Client: The target is a SiaC family regulatory phosphoprotein domain-containing protein from unclassified Bacteroides.

Target sequence: MEILQIPEKNHTPRILLDPGAGIFEFEGISLPEDLFAFYMPVLEWLDAYLAAIRKVENQFSFPAPKVSFKMTYYNSGSVRMLIFILQKLRMIADIQTDTVIDWYYEEEDLHILENGKDLAELTGVTFQFKVLKD

Starting minibinder: QKEEEEEKEEIIEMLIALIIMIIEEIIEEIEELIEVGPGDKEERRIIIIIIIILIRQLKFLIERLKKAISQ

Structure prediction before any mutation:
Amino acid sequence: MEILQIPEKNHTPRILLDPGAGIFEFEGISLPEDLFAFYMPVLEWLDAYLAAIRKVENQFSFPAPKVSFKMTYYNSGSVRMLIFILQKLRMIADIQTDTVIDWYYEEEDLHILENGKDLAELTGVTFQFKVLKD
Amino acid sequence: QKEEEEEKEEIIEMLIALIIMIIEEIIEEIEELIEVGPGDKEERRIIIIIIIILIRQLKFLIERLKKAISQ
Repeated sequence: MEILQIPEKNHTPRILLDPGAGIFEFEGISLPEDLFAFYMPVLEWLDAYLAAIRKVENQFSFPAPKVSFKMTYYNSGSVRMLIFILQKLRMIADIQTDTVIDWYYEEEDLHILENGKDLAELTGVTFQFKVLKD
Repeated sequence: QKEEEEEKEEIIEMLIALIIMIIEEIIEEIEELIEVGPGDKEERRIIIIIIIILIRQLKFLIERLKKAISQ
């Protein structure tokens, strides 16, 4: 599978999906002008990854991902897309049981921690909650 | 001195714009919740969580605005 890299832009987050390294990263502010144009490639990539890891011959080809969310601000449409992403990550974690999913928050911004708790309950994802240092 | 006042004014204007946008999005999600009705329990739960998250962001932005105005 190819690496998906989306650089941080003024209104959209940085996204890295590196299946070979087992690193999935979501960072920044999400206010895309065209919600579907931005997020559909991400959702399609995750569906292809799911299909790949479901094949027995591929289960050892990809390390279980370390996933990190360092999201700071998002509009309603982006939250809805984040829910879809988390649903797919839950399915990935059910197959690759060593998957680790980190949800980062700042001590000054406890609302981000509370958002993570609500999203975990809604989607069934288990987060490791981590404080951003610096 | 004058640059600091202009930067403060720009921050306040940005916070007000974000607050208005979030309020409009909350209203739209509430209207969507009404339209979905009681039959689609999963979709209603998703919309409710989105509204809760938006309200948290609104409260955070309001506190930042209050702080910016008082300083």

Consultant: Every structure and binding outcome here is a computed prediction, not a measurement.

Client: True or false: the first trial, with binder mutations E43Q, R45K, L54I and R56W, would outperform the starting design.

Consultant: False, it is predicted to bind far worse. Trp56 loses arginine's hydrogen bond to target Asn115 and salt bridge to Asp118, while Gln43 loses the bridge to target Arg80. The other two keep their contacts, so these polar losses are the likely cause.

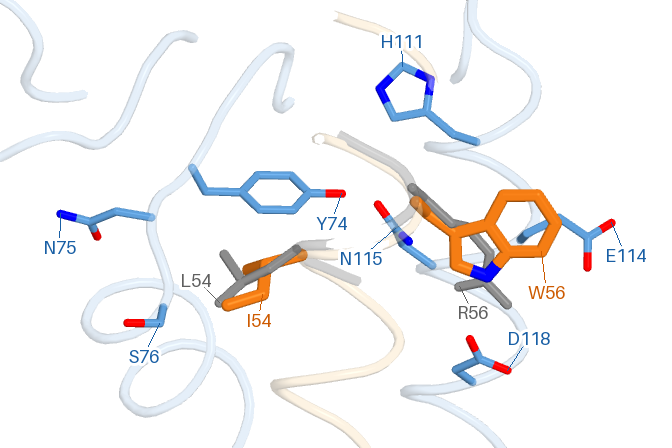
R56W and L54I near target Ser76, Asn115 and Asp118, with old side chains gray, new ones orange and target residues blue. These views use one predicted model apiece and draw its polar contacts as dashes; the text follows the consensus of the predictions, so the two can differ.

Client: Do E43Q, I50L, L54F and L61V reduce affinity?

Consultant: Yes, predicted affinity falls sharply. Phe54 reaches more of the target, but Val61 leaves target Tyr73 and Gln43 forms no salt bridge. Binder Gln57 also loses its hydrogen bond to the target's Tyr74 backbone, perhaps displaced by the bulky ring.

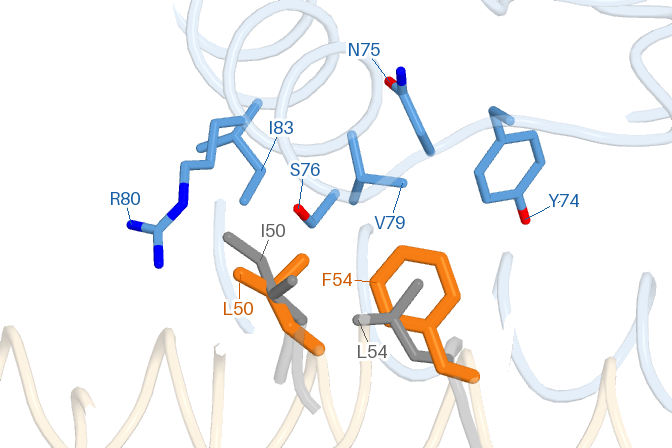
I50L and L54F near target Asn75, Ser76, Val79 and Arg80.

Client: What do E25Y, E29L, I52A and R56N do to complex formation?

Consultant: It is predicted to be strongly disfavored. The original side chains at 25, 29 and 56 make polar bonds to target Ser76, Arg80, Asn115 and Asp118. The variant cannot be placed reliably, so its contacts are unknown.

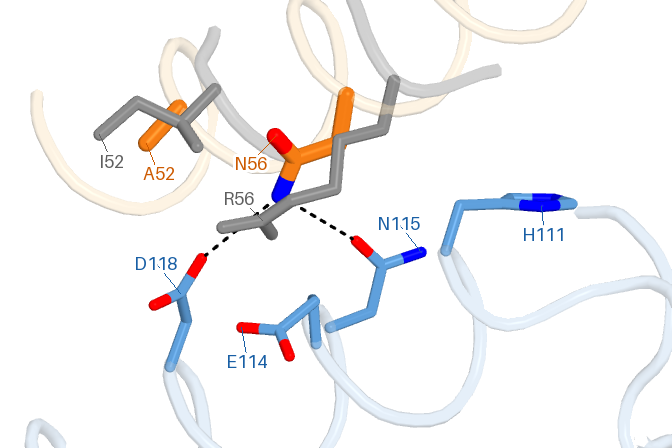
R56N and I52A with target His111, Glu114, Asn115 and Asp118.

Client: True or false: I53T with R56N would bind better than the start.

Consultant: False, binding is expected to be much weaker. The smaller, more polar Thr53 loses target Val79 and Leu119. Asn56 retains only target His111, apparently lacking the reach and charge to replace arginine.

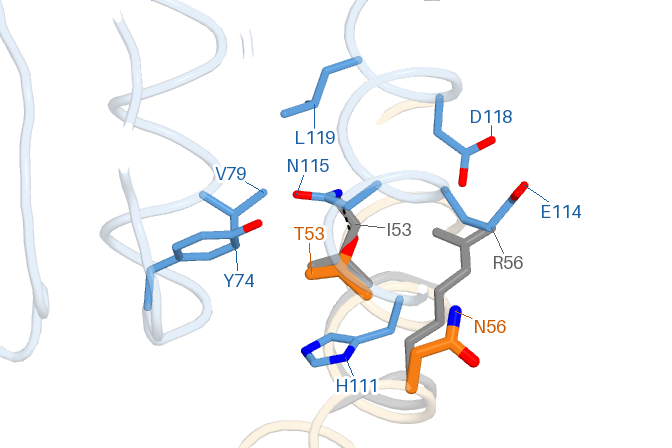
I53T and R56N near target Val79, His111, Asp118 and Leu119.

Client: Do I49T and Q57W lower affinity?

Consultant: Yes, modelled affinity decreases. Thr49 keeps the same partners. Trp57 touches more residues but gives up the hydrogen bond to the target's Tyr74 backbone, which extra bulk may not repay.

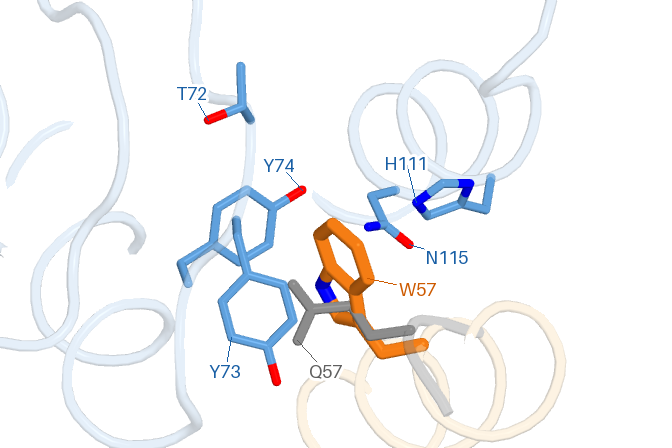
Q57W near target Thr72, Tyr73, Tyr74 and His111.

Client: Predict how E42R and I53L affect complex formation.

Consultant: It is predicted to be disfavored. Either residue at 42 only grazes target Gln87, while Leu53 loses target Tyr74. Leucine and isoleucine are equal in size, so the branching pattern may matter.

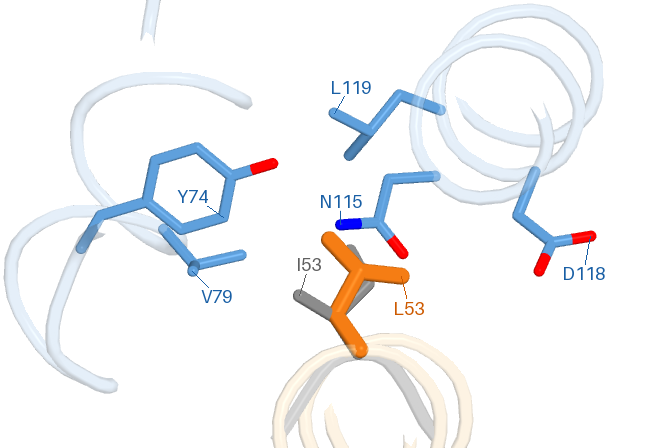
I53L among target Tyr74, Val79, Asn115 and Leu119.

Client: True or false: E29V, E42R, R45A and I46T would improve on the start.

Consultant: False, predicted binding is weaker. Ala45 and Thr46 scarcely reach target Leu122, probably leaving its hydrophobic side chain less covered. Val29 cannot form the salt bridge to target Arg80, though binder Glu32 picks one up.

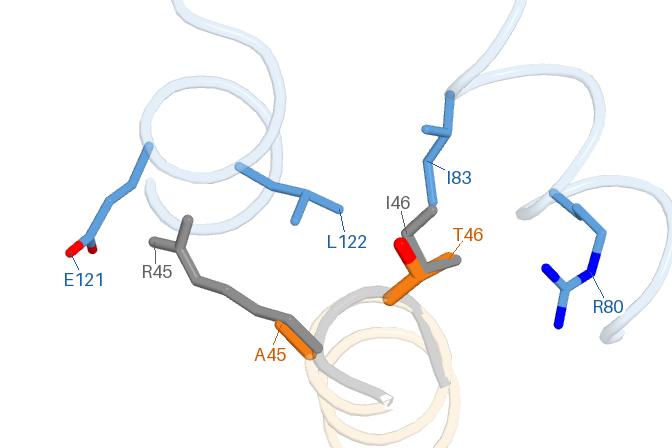
I46T and R45A near target Arg80, Ile83 and Leu122.

Client: Do M21G, I53E, L54I and L61I reduce affinity?

Consultant: Yes, computed affinity drops steeply. Glu53 brings charge to a largely hydrophobic patch and loses target Tyr74 and Val79. Gly21 gives up target Leu31 and Tyr73, and Ile61 only brushes that tyrosine.

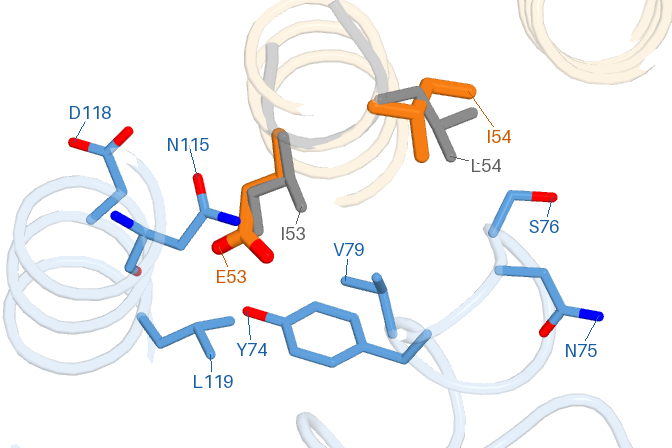
I53E and L54I near target Tyr74, Ser76, Val79 and Leu119.

Client: What is the forecast for complex formation with E29M and R45H?

Consultant: It is predicted to be essentially unaffected. Met29 still rests against target Ser76, and His45 against target Leu122. Binder Glu32 takes over the bridge from position 29 to target Arg80, which may compensate. The starting design remains the current lead.

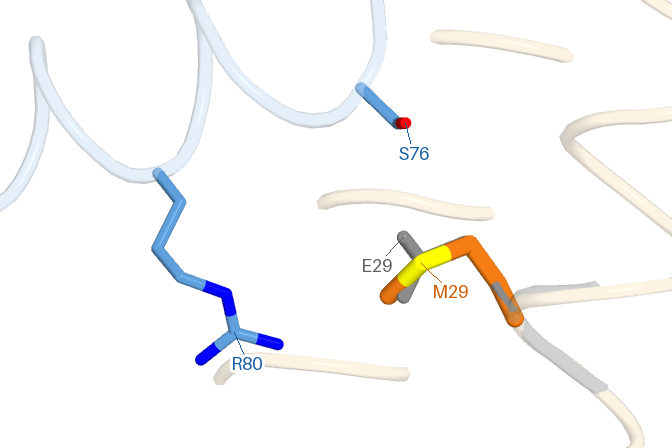
E29M near target Ser76 and Arg80.

Client: True or false: I46A with I49H would outperform the current lead.

Consultant: False, it is expected to bind far less well. Both positions still touch target Leu122, but His49 loses target Asp118. Reduced hydrophobic burial is plausible, though the contacts hardly explain so large a drop.

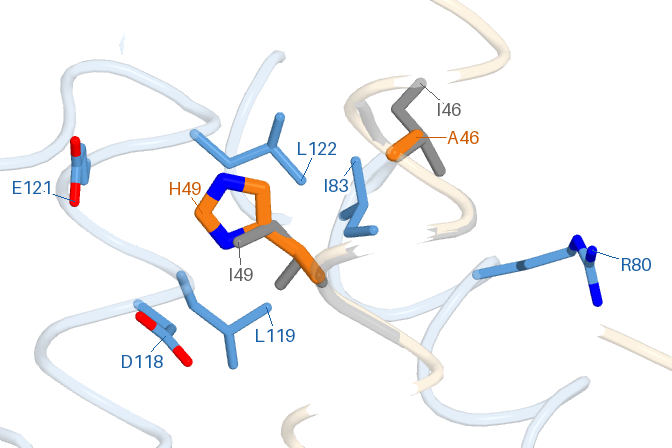
I49H and I46A near target Ile83, Asp118 and Leu122.

Client: Do E25D, I49T, L54A and F60H reduce affinity?

Consultant: No, predicted affinity increases, and all four are carried into the current lead. His60 trades contact with target Asp109 for packing and a hydrogen bond with Tyr73, a bond phenylalanine cannot make. Asp25 keeps the bond to the target's Ser76 backbone, Thr49 keeps its partners, and Ala54 withdraws from contact. No single mutation can take the credit.

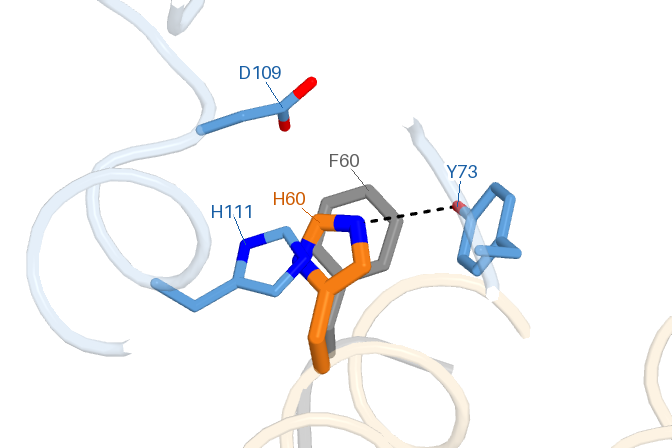
F60H near target Tyr73, Asp109 and His111.

Client: Predict the effect of adding E29I, E32D, T49S and I53A.

Consultant: Complex formation is predicted to be strongly disfavored, with no dependable bound arrangement. Alanine probably cannot fill Ile53's place among target Tyr74, Val79 and Leu119. Both binder glutamates at 29 and 32, alternative partners for target Arg80, are also replaced.

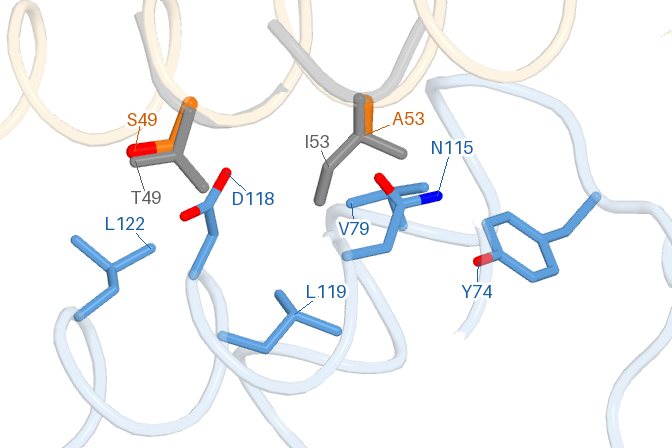
I53A and T49S with target Tyr74, Val79, Leu119 and Leu122.

Client: True or false: T49R with R64F would beat the current lead.

Consultant: False, modelled binding is far weaker, even though Arg49 gains salt bridges to target Asp118 and Glu121. Phe64 loses the current lead's hydrogen bond from Arg64 to target Tyr73, but the contacts leave the size of the decline unexplained.

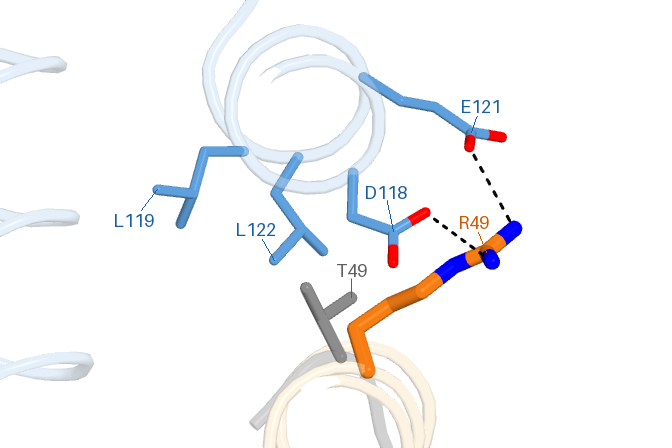
T49R near target Asp118, Glu121 and Leu122.

Client: Do D25G, R45K, R56Q and L61H weaken affinity?

Consultant: Yes, it is predicted to decrease. Neutral Gln56 hydrogen-bonds to target Asn115 and Asp118 but has no salt bridge. Gly25 loses the bond to target Ser76, and binder His60 and Arg64 lose theirs to target Tyr73. Packing gained elsewhere apparently falls short.

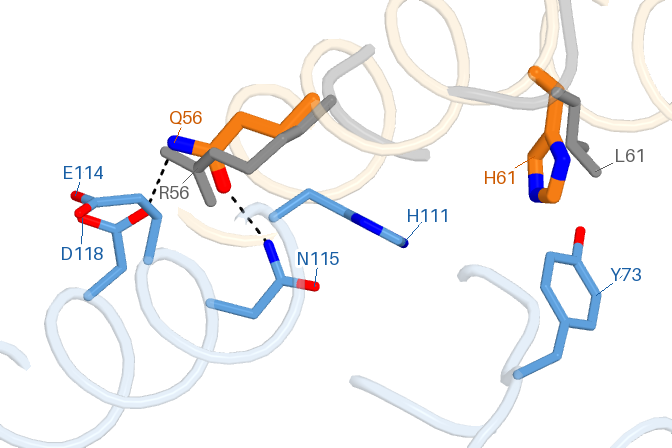
R56Q and L61H near target Tyr73, Asn115 and Asp118.

Client: How would M14Y and I22N affect complex formation?

Consultant: It is predicted to be favored, and both join the current lead. Ile22 has no stable contact at this stage, whereas the Asn22 amide hydrogen-bonds to target Tyr73, replacing the bonds from binder His60 and Arg64. Binder Gln57 gains packing on that ring, and Tyr14 newly skims target His11 and Ile29. Asn22 looks the likelier contributor, but this trial doesn't separate them.

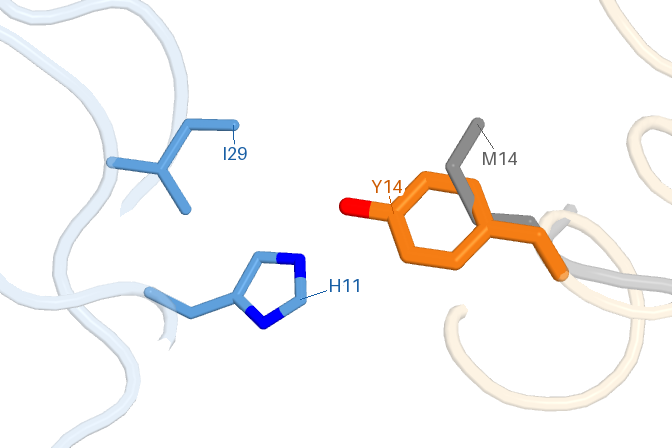
M14Y near target His11 and Ile29.

Client: True or false: I53M with Q57L would outperform the current lead.

Consultant: False, it is expected to bind less well. Both positions lose target Tyr74, and leucine has no side-chain amide to bond with its backbone. Binder Asn22 also loses its bond to target Tyr73.

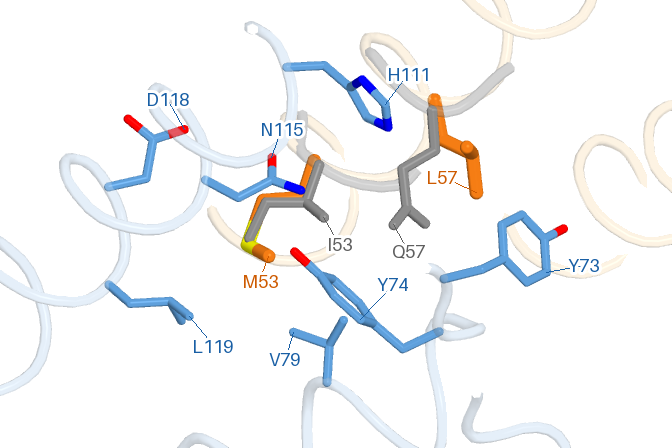
I53M and Q57L near target Tyr73, Tyr74, Val79 and Leu119.

Client: Do M21W, R45Y, R56N and Q57V reduce affinity?

Consultant: Yes, predicted affinity falls greatly. Asn56 keeps the bond to target Asn115 but not the bridge to Asp118, and Val57 loses target Tyr74. These are the likelier causes, since position 21 stays marginal and Tyr45 still covers target Leu122.

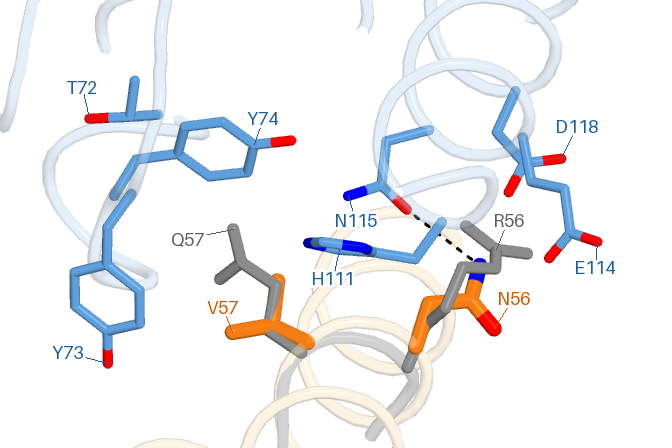
Q57V and R56N near target Tyr73, Tyr74, Asn115 and Asp118.

Client: Which design comes out best?

Consultant: The best predicted binder carries M14Y, I22N, E25D, I49T, L54A and F60H: QKEEEEEKEEIIEYLIALIIMNIEDIIEEIEELIEVGPGDKEERRIIITIIIIAIRQLKHLIERLKKAISQ

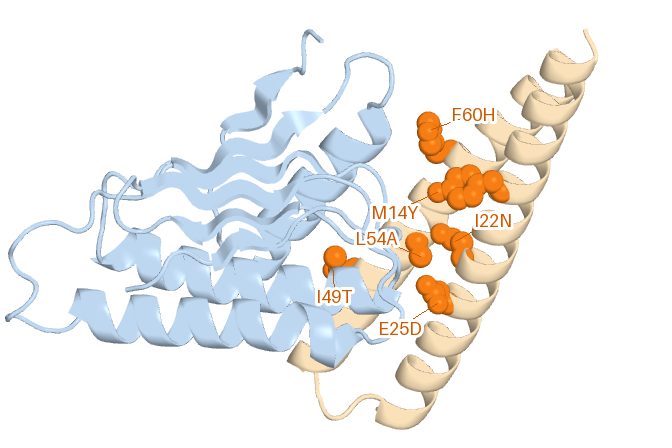
The final complex, with the target pale blue, the binder pale orange and mutated side chains as orange spheres.

Client: What does this target want from a binder?

Consultant: The predictions favor three anchors on the binder's second helix: hydrophobic Ile53 against target Tyr74, Val79 and Leu119; long, positive Arg56 reaching target Asn115 and Asp118; and the Gln57 amide bonding to the target's Tyr74 backbone. Every variant replacing one fares worse, though always alongside other mutations.

Around these, they favor hydrophobic Ile46, Ile50 and Leu61, covering target Leu122, Val79 and Tyr73 respectively. Polar partners complete the interface: Asn22 for target Tyr73, Asp25 for the target's Ser76 backbone, and glutamates at 29 and 43 for target Arg80, with Glu29 apparently replaceable. Thr49, Ala54 and His60 are accommodated together.

The predictions argue against shrinking or charging position 53, neutralizing 56, or trading the hydrogen bond at 57 for hydrophobic bulk. Extra contacts alone do not ensure better predicted binding.